Engineer: The target is an S23 ribosomal protein from candidate-phyla bacteria. The site lies on its helices, and the binder is a nanobody, numbered sequentially rather than by an antibody scheme.

Target: MFDFEQFPVYQKSEHYYAQALKILSNPKIDKNLKDQLKRASLSIVLNIAEGAGKYAKNDKKNFYVISKGSVNECVAILRILKIEGLIAEESFKVCYDLLLEIAKMLSGLINSMIQGDNRK

Starting nanobody: EVKLVESGGGLVQPGGSLRLSCAASGSKFLFVLMGWYRQTPGKQRDLVADIDLNGFGSYGDSVKGRFTISRDNTKNTVYLQMNSLKPEDTAVYYCYGLFANGREYWGQGTQVTVSS

Backbone model:
């Protein structure tokens, strides 16, 4: 088992990805929008894993920042699906709450990389 | 043919507990997401809880802290432990499964009635 597989934020991002697959099962959603949601959702997961594999804190931070940007992209797409009436309210809330928690965890990691730079 | 078979429903008093089970048959593959939805007459199915392959679960707001979802991947089975049951939990509970390719499966439903 690789170390990143045990990170709580990584595990939560995989769970969010499973929830995204459920949303993507709706055949009424435009294919381009499905592709965008899938790419952004996968980007959250992959950038956490890649950041965990970096040695330098600044390199780790950069990947976690990219992952957090992908969280925002997912939220925006989910809000568009809500506007279009293509996502159930409870499914939206489950994904939104997961993404919010992931964003909080990523912010904590990013901040620890900045404060850790002041270490010796 | 892939089938989801629920068990464990029934009549229970307020404050009581029930454990639902749902076994998948006819599939060599595990569902990436399994879970439970419930429906009262005249309403849409609402998420109760779901759980991914790694055991990470999500819960509807009305059941958080009272219900616990779990799964046994060796038996392709999902469980719902329902504690502190309320009359508002009365519904037909449906097992749900999602494969990675987006195919969804539903059970036939099991009645849970919470009444004194």
């Amino acid at each position: 088992m690789f170390d990143f597989e045990q990170f709580p934020v990584y595990q939560k991002s995989e769970h969010y990805y499973a929830q995204a697959l459920k949303i993507l099962s709706n055949p009424k959603i435009d294919k381009n929008l499905k592709d965008q949601l899938k790419r952004a959702s996968l980007s959250i997961v992959l950038n956490i894993a890649e950041g965990a594999g970096k040695y330098a804190k600044n390199d780790k931070k950069n990947f976690y920042v990219i992952s957090k940007g992908s969280v925002n992209e997912c939220v925006a797409i989910l809000r568009i699906l809500k506007i279009e009436g293509l996502i159930a309210e409870e499914s939206f809330k489950v994904c939104y709450d997961l993404l919010l928690e992931i964003a909080k965890m990523l912010s904590g990691l990013i901040n620890s990389m900045i404060q850790g730079d002041n270490r010796k | 043919e892939v089938k989801l078979v629920e068990s464990g429903g029934g009549l229970v008093q307020p404050g009581g507990s029930l454990r639902l089970s749902c076994a998948a048959s006819g599939s060599k593959f595990l569902f990436v997401l399994m879970g439970w939805y419930r429906q009262t007459p005249g309403k849409q199915r609402d998420l109760v809880a779901d759980i991914d392959l790694n055991g990470f679960g999500s819960y509807g707001d009305s059941v958080k802290g009272r219900f616990t979802i779990s799964r046994d991947n060796t038996k392709n089975t999902v469980y719902l432990q329902m504690n502190s049951l309320k009359p508002e939990d009365t519904a037909v509970y449906y097992c749900y499964g999602l494969f990675a390719n987006g195919r969804e499966y539903w059970g036939q439903g099991t009645q849970v009635t919470v009444s004194s």

How do they meet?

Analyst: The structures and binding effects here are all predictions, not measurements. The nanobody's CDR2 loop hydrogen-bonds to target Glu14, His15 and Gln19, while CDR3 lies against target Leu21, Lys22 and Ser25. CDR1 and the framework also reach Lys22.

Engineer: Each step mutates the working design, meaning the best nanobody so far. How do Asp50→Lys and Ser58→Asn alter recognition of the target?

Analyst: Predicted recognition worsens sharply. Asp50 hydrogen-bonds to target Gln19 and Ser58 to target His15, whereas the variant has no reliable pose. A long, positive lysine may suit the short aspartate's place poorly, but either mutation could be responsible.

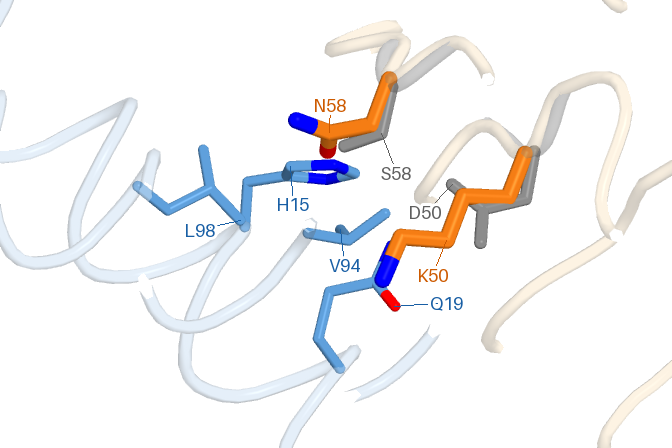
Asp50→Lys and Ser58→Asn overlaid on the earlier pose near target His15 and Gln19, with old side chains gray, new ones orange and target residues blue. Here and below, any dashes link polar atoms that lie close in one sampled model; the text goes by what most predictions agree on, which may be fewer bonds.

Engineer: How is binding affected by Leu98→Pro and Gly102→Ala?

Analyst: Very negatively, in the prediction. Binder Leu98 rests against target Leu21 and Lys22, and Gly102 grazes target Ser25. The variant cannot be placed with confidence. Both mutations restrict the backbone, which may distort CDR3.

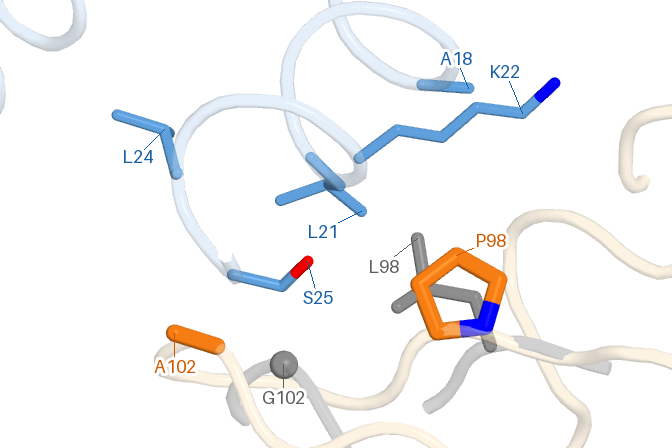
Leu98→Pro and Gly102→Ala beside target Leu21, Lys22 and Ser25.

Engineer: Does binding rise after Tyr96→Leu and Gly102→Ser?

Analyst: Yes, predicted binding rises, and both mutations enter the working design. Where glycine only brushes target Ser25, Ser102 hydrogen-bonds to the target's Leu21 backbone and sits against Leu24 and Ser25. Leu96 keeps tyrosine's contact with target Lys22, which trades a hydrogen bond with binder Tyr37 for a salt bridge with binder Glu104. Framework Leu47 and Asp61 gain contacts with target Val94 and Glu90, respectively. The small, polar serine plausibly anchors the loop, though its share isn't isolated.

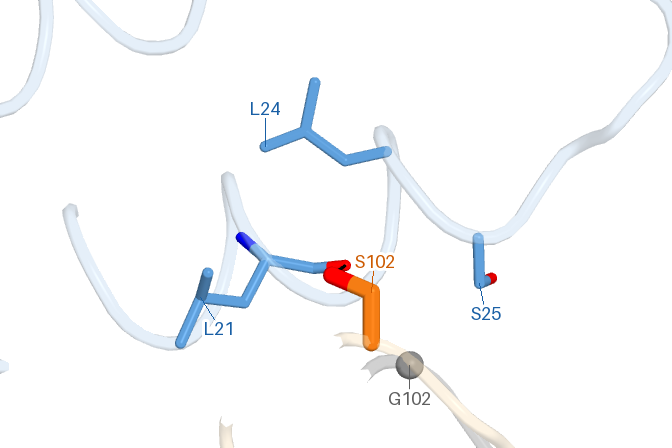
Gly102→Ser beside target Leu21, Leu24 and Ser25.

Engineer: Is binding diminished with Phe56→Leu and Ser58→Thr?

Analyst: No, it is predicted to be enhanced, and both are kept. Like phenylalanine, Leu56 lies against target His15 and bonds to it through its own backbone. Thr58 retains serine's hydrogen bond to His15 and contact with target Val94. Binder Leu47 leaves Val94 and replaces Asp61 in bonding to target Glu90, while binder Asp61 no longer sits near target Asp97. Less repulsion may help, but the mutated residues' own contacts don't explain the gain.

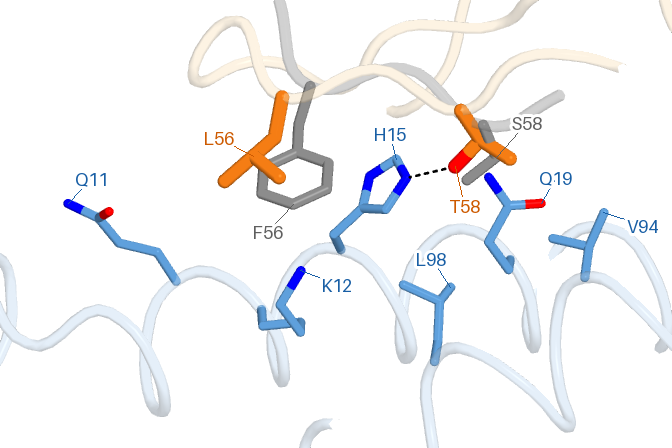
Phe56→Leu and Ser58→Thr with target His15, Gln19 and Val94.

Engineer: What do Leu56→Gly and Ala100→Ser do to recognition?

Analyst: Modelled recognition becomes much worse. Leu56 covers target His15, Ala100 skims target Leu21, and no dependable pose remains after the change. Glycine removes the covering side chain and loosens the backbone, a plausible cause, although serine may contribute.

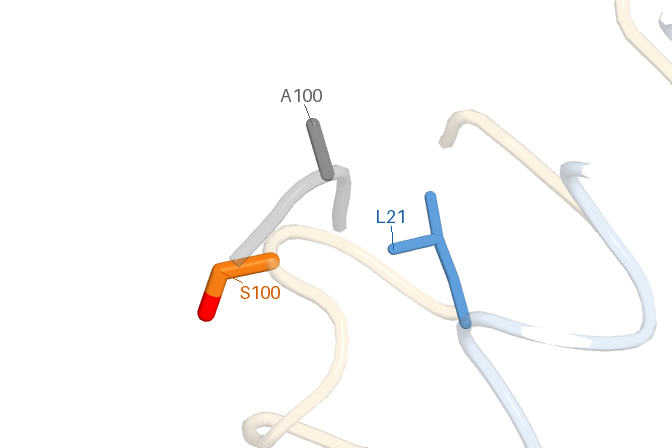
Ala100→Ser overlaid on the earlier pose beside target Leu21.

Engineer: How does binding respond to Asp52→Ser and Arg103→Glu?

Analyst: Positively, by prediction, so both carry forward. Ser52 preserves aspartate's hydrogen bond and packing with target His15. Nearby, binder Asn54 gains a hydrogen bond to the target's Gln11 backbone, and Leu56 reaches target Lys12. A smaller, neutral residue may let CDR2 settle closer. Position 103 has no lasting target contact before or after, but its charge reversal could still matter.

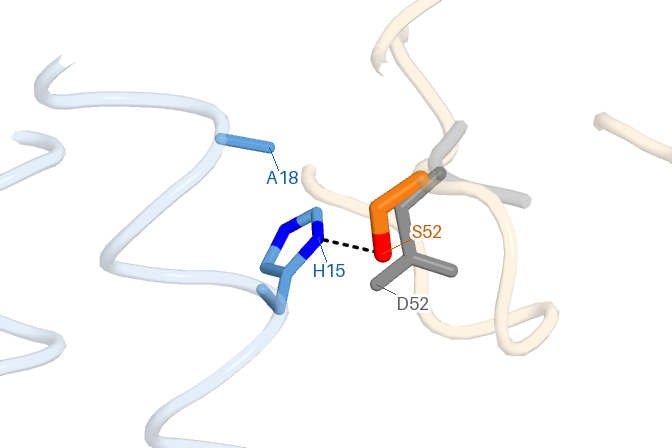
Asp52→Ser beside target His15 and Ala18.

Engineer: Tell me whether binding rises after Asn54→Arg and Ser102→Leu.

Analyst: No, computed binding falls steeply. Arg54 forms a salt bridge with target Glu14 in place of asparagine's hydrogen bonds to Glu14 and the Gln11 backbone. Leu102 touches target Leu21, Leu24 and Ser25 but loses serine's backbone bond. Binder Ser52 also lets go of target His15, and Leu33 of target Ala18. The new contacts apparently cannot repay those losses.

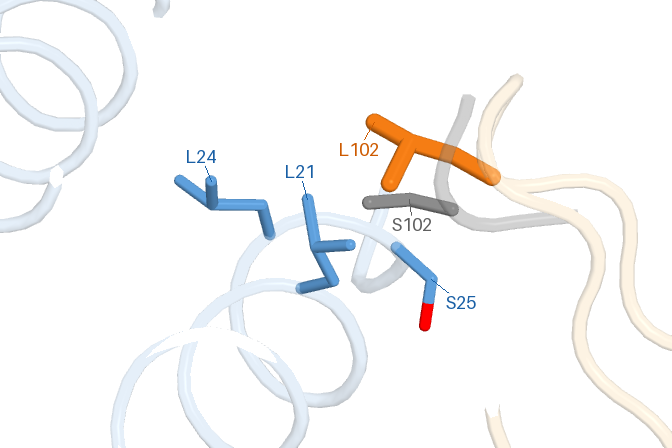
Ser102→Leu beside target Leu21, Leu24 and Ser25.

Engineer: Is binding diminished in the variant with Leu33→Trp and Asp50→Glu?

Analyst: Yes, greatly, in the model. Leu33 fits against target Ala18 and Lys22, and Asp50 bonds to target Gln19. The variant finds no convincing placement. Both side chains grow, so crowding at the centre of the site is a reasonable inference.

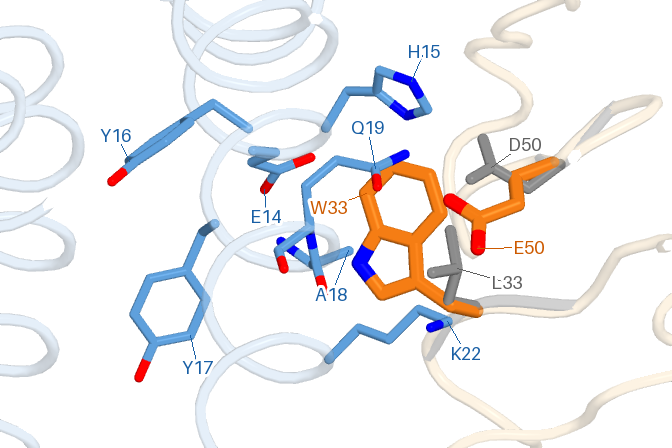
Leu33→Trp and Asp50→Glu overlaid on the earlier pose near target Ala18, Gln19 and Lys22.

Engineer: How do Ser52→Gln and Leu98→Gly alter recognition?

Analyst: It is predicted to worsen severely, leaving the pose uncertain. Glutamine may be too long for serine's place against target His15, while glycine strips away the nonpolar side chain that meets target Leu21 and Lys22.

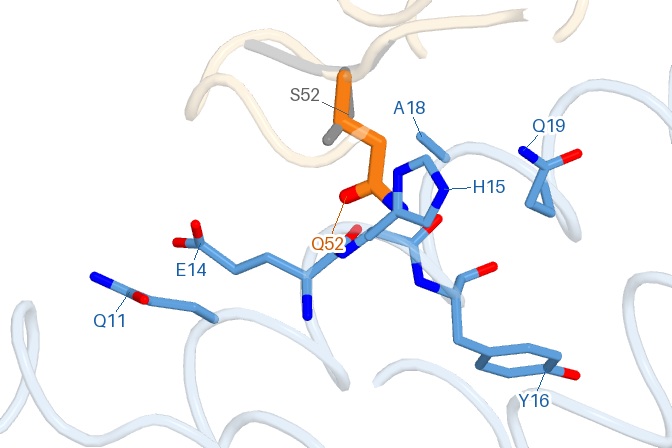
Ser52→Gln overlaid on the earlier pose near target Glu14, His15 and Ala18.

Engineer: How is binding affected by Ser52→Arg and Ser102→Asn?

Analyst: The expected effect is strongly negative. The serines hydrogen-bond to target His15 and the Leu21 backbone, and their replacements yield no trustworthy pose. Both new residues can donate hydrogen bonds, but perhaps not within the same space.

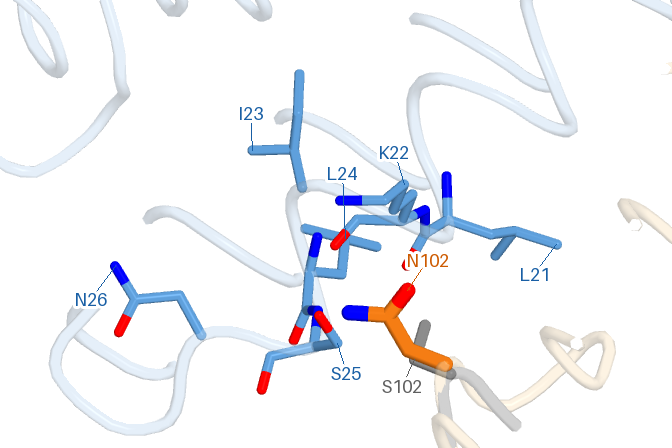
Ser102→Asn overlaid on the earlier pose near target Leu21, Leu24 and Ser25.

Engineer: Does binding go up with Asp50→Asn and Ser52→Ile?

Analyst: No, predicted binding drops a long way, with no settled pose. Asparagine removes the charge from the partner of target Gln19, and isoleucine puts a branched hydrocarbon where serine bonds to target His15. Either could upset this polar patch.

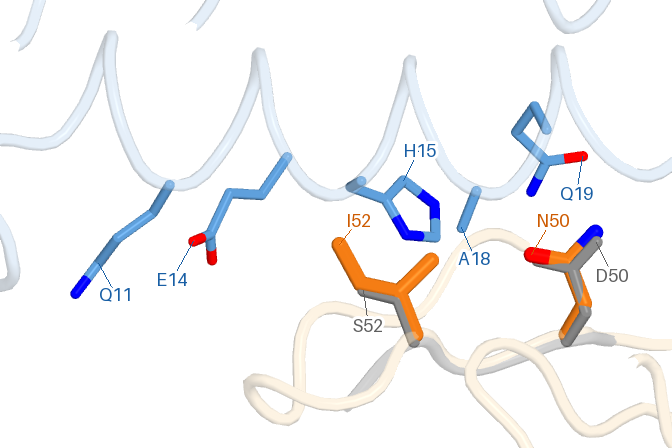
Asp50→Asn and Ser52→Ile overlaid on the earlier pose near target His15 and Gln19.

Engineer: Do Asn54→Ser and Ser102→Asn diminish binding?

Analyst: Yes, modelled binding is much diminished, and the placement is unreliable. Serine may be too short to span target Gln11 and Glu14 as Asn54 does, while asparagine may fit poorly where Ser102 meets the target's Leu21 backbone.

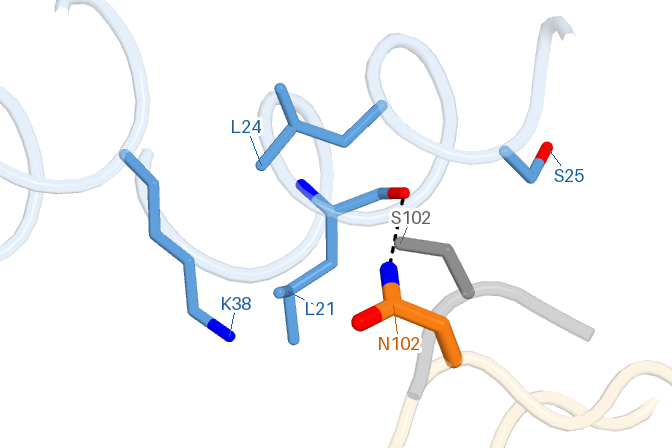
Ser102→Asn with target Leu21, Leu24, Ser25 and Lys38.

Engineer: What happens to recognition with Ile51→Val and Ser52→Lys?

Analyst: It worsens greatly in the prediction, and no clear pose emerges. Ile51 has no persistent target contact, so suspicion falls on the long lysine replacing serine against target His15. An indirect effect of valine remains possible.

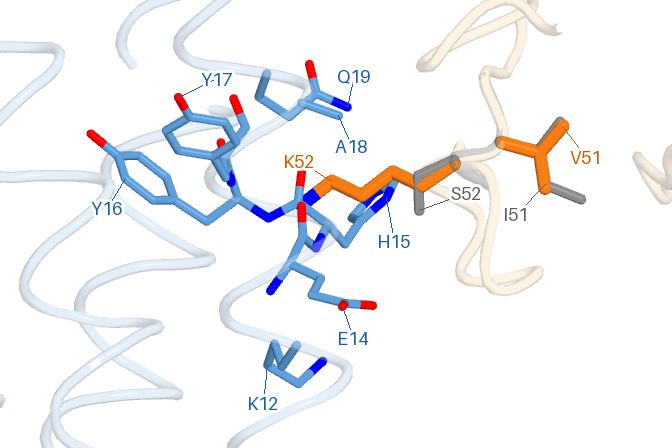
Ile51→Val and Ser52→Lys overlaid on the earlier pose near target Glu14, His15 and Ala18.

Engineer: How is binding affected by Ile51→Leu and Leu98→Ile?

Analyst: Negatively, according to the model. Position 51 still makes no stable target contact, Ile98 meets target Leu21 and Lys22 as leucine does, and binder Leu33 adds contact with target Gln19. These contacts don't explain the decline.

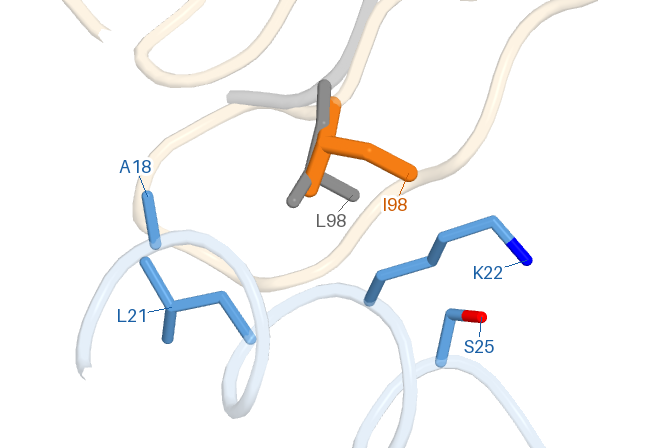
Leu98→Ile beside target Ala18, Leu21, Lys22 and Ser25.

Engineer: Does binding rise after Leu56→Tyr and Glu104→His?

Analyst: No, it is predicted to fall sharply. Tyr56 keeps target His15 and adds a hydrogen bond to Lys12, but loses Gln11. His104 merely grazes target Ser25, giving up glutamate's hydrogen bond there and its salt bridge to target Lys22. Binder Leu33, Tyr37 and Leu96 also lose Lys22, which probably outweighs the added bond.

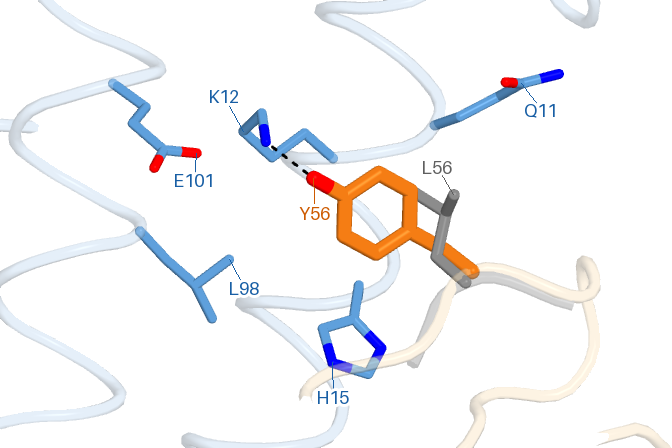
Leu56→Tyr with target Gln11, Lys12 and His15.

Engineer: Is binding diminished with Ser52→Asn and Leu98→Ile?

Analyst: Yes, heavily, by prediction. Asn52 retains the contacts with target His15, and Ile98 those with target Leu21 and Lys22. Binder Leu33 gains target Gln19, but Asn54 loses its bond to target Gln11, Leu56 leaves target Lys12, and Ser102 leaves target Ser25. The other Ile98 variant suffers less, suggesting that asparagine nudges CDR2 out of place.

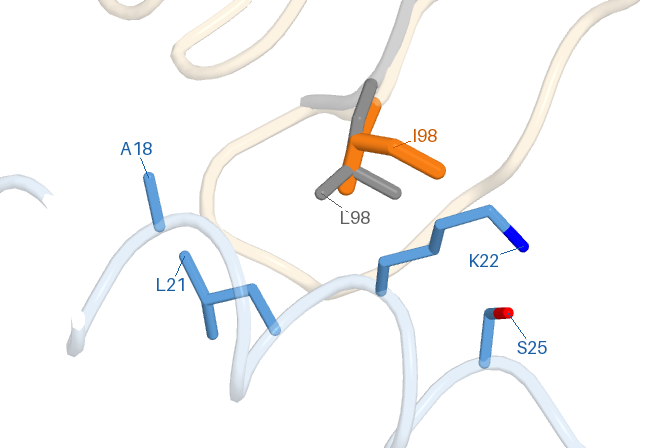
Leu98→Ile with target Leu21, Lys22 and Ser25.

Engineer: How do Leu56→His and Leu96→Ile change recognition?

Analyst: Computed recognition is far poorer. Leu56 lies across target Gln11, Lys12 and His15, and Leu96 against target Lys22, but the variant has no credible pose. A polar ring at 56 or branching nearer the backbone at 96 could spoil those fits.

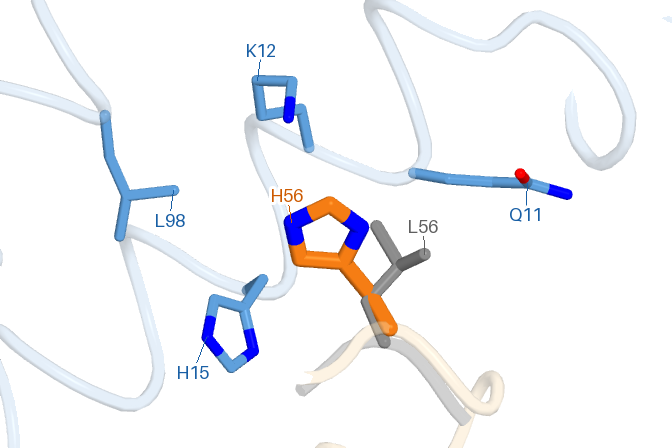
Leu56→His beside target Gln11, Lys12 and His15.

Engineer: What is the effect on binding of Val32→Ala and Leu33→Arg?

Analyst: Strongly negative in the model, with the pose unresolved. Val32 only brushes target Ala18 and Leu21, whereas Leu33 presses against Ala18 and Lys22. Arginine would bring bulk and positive charge beside that lysine, which seems the likelier problem.

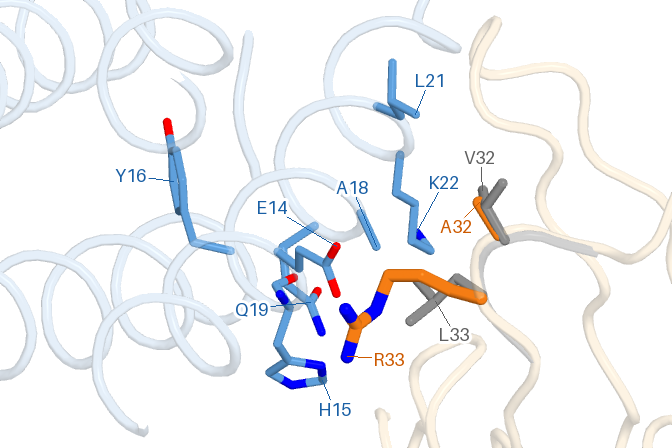
Val32→Ala and Leu33→Arg overlaid on the earlier pose near target Ala18, Leu21 and Lys22.

Engineer: Does binding increase after Leu56→Tyr and Leu98→Phe?

Analyst: No, predicted binding falls greatly. Both retain leucine's contacts, with Tyr56 adding a hydrogen bond to target Lys12 and Phe98 reaching target Ser25. Yet binder Leu33, Tyr37 and Leu96 lose target Lys22. Both Tyr56 variants share that loss, so the tyrosine may shift the nanobody, though it never appears alone.

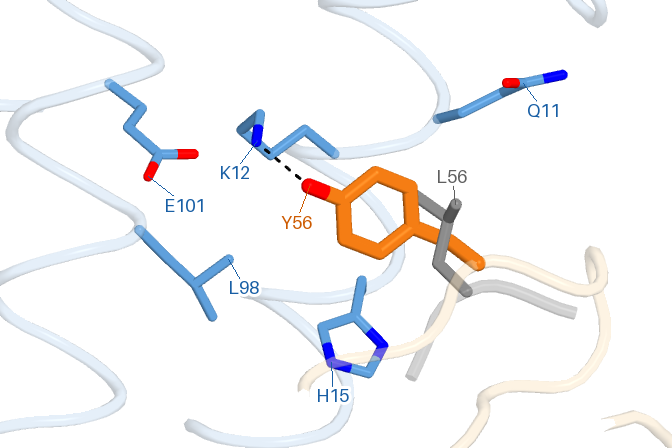
Leu56→Tyr near target Gln11, Lys12, His15 and Glu101.

Engineer: Which design comes out best overall?

Analyst: The one carrying Asp52→Ser, Phe56→Leu, Ser58→Thr, Tyr96→Leu, Gly102→Ser and Arg103→Glu. It is predicted to bind far better than the start, with a confidently modelled interface.

Its sequence: EVKLVESGGGLVQPGGSLRLSCAASGSKFLFVLMGWYRQTPGKQRDLVADISLNGLGTYGDSVKGRFTISRDNTKNTVYLQMNSLKPEDTAVYYCLGLFANSEEYWGQGTQVTVSS

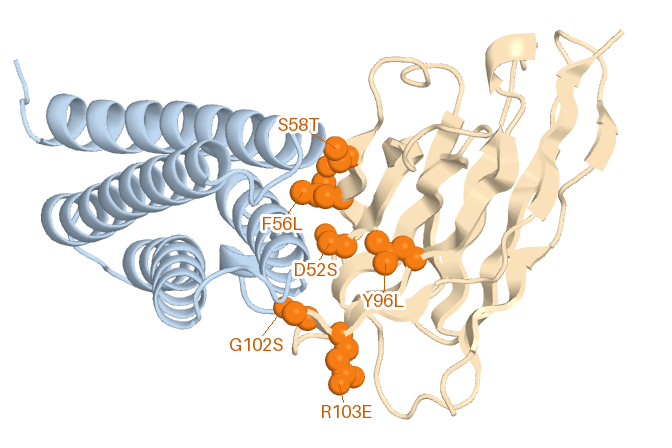
The whole final complex, with the target pale blue, the binder pale orange and side chains that differ from the start as orange spheres.

Engineer: What does this target want from a binder?

Analyst: The predictions favor compact polar residues and moderately sized nonpolar ones, though paired mutations leave individual preferences inferred. In CDR2, Ser52, Leu56 and Thr58 surround target His15, flanked by Asp50 bonding to target Gln19 and Asn54 to target Gln11 and Glu14.

Target Lys22 offers both a hydrocarbon stem and a charged tip. Binder Leu33, Tyr37, Leu96 and Leu98 enclose it, while Glu104 supplies the opposite charge. Beside them, a small hydrogen-bonding residue, Ser102, meets the target's Leu21 backbone.

The predictions argue against enlarging binder Ser52 or Ser102, replacing Asp50 or Asn54, putting bulk or positive charge at 33, and exchanging the leucines at 56, 96 or 98. They also disfavor extra contacts that come at the expense of the hold on target His15 or Lys22.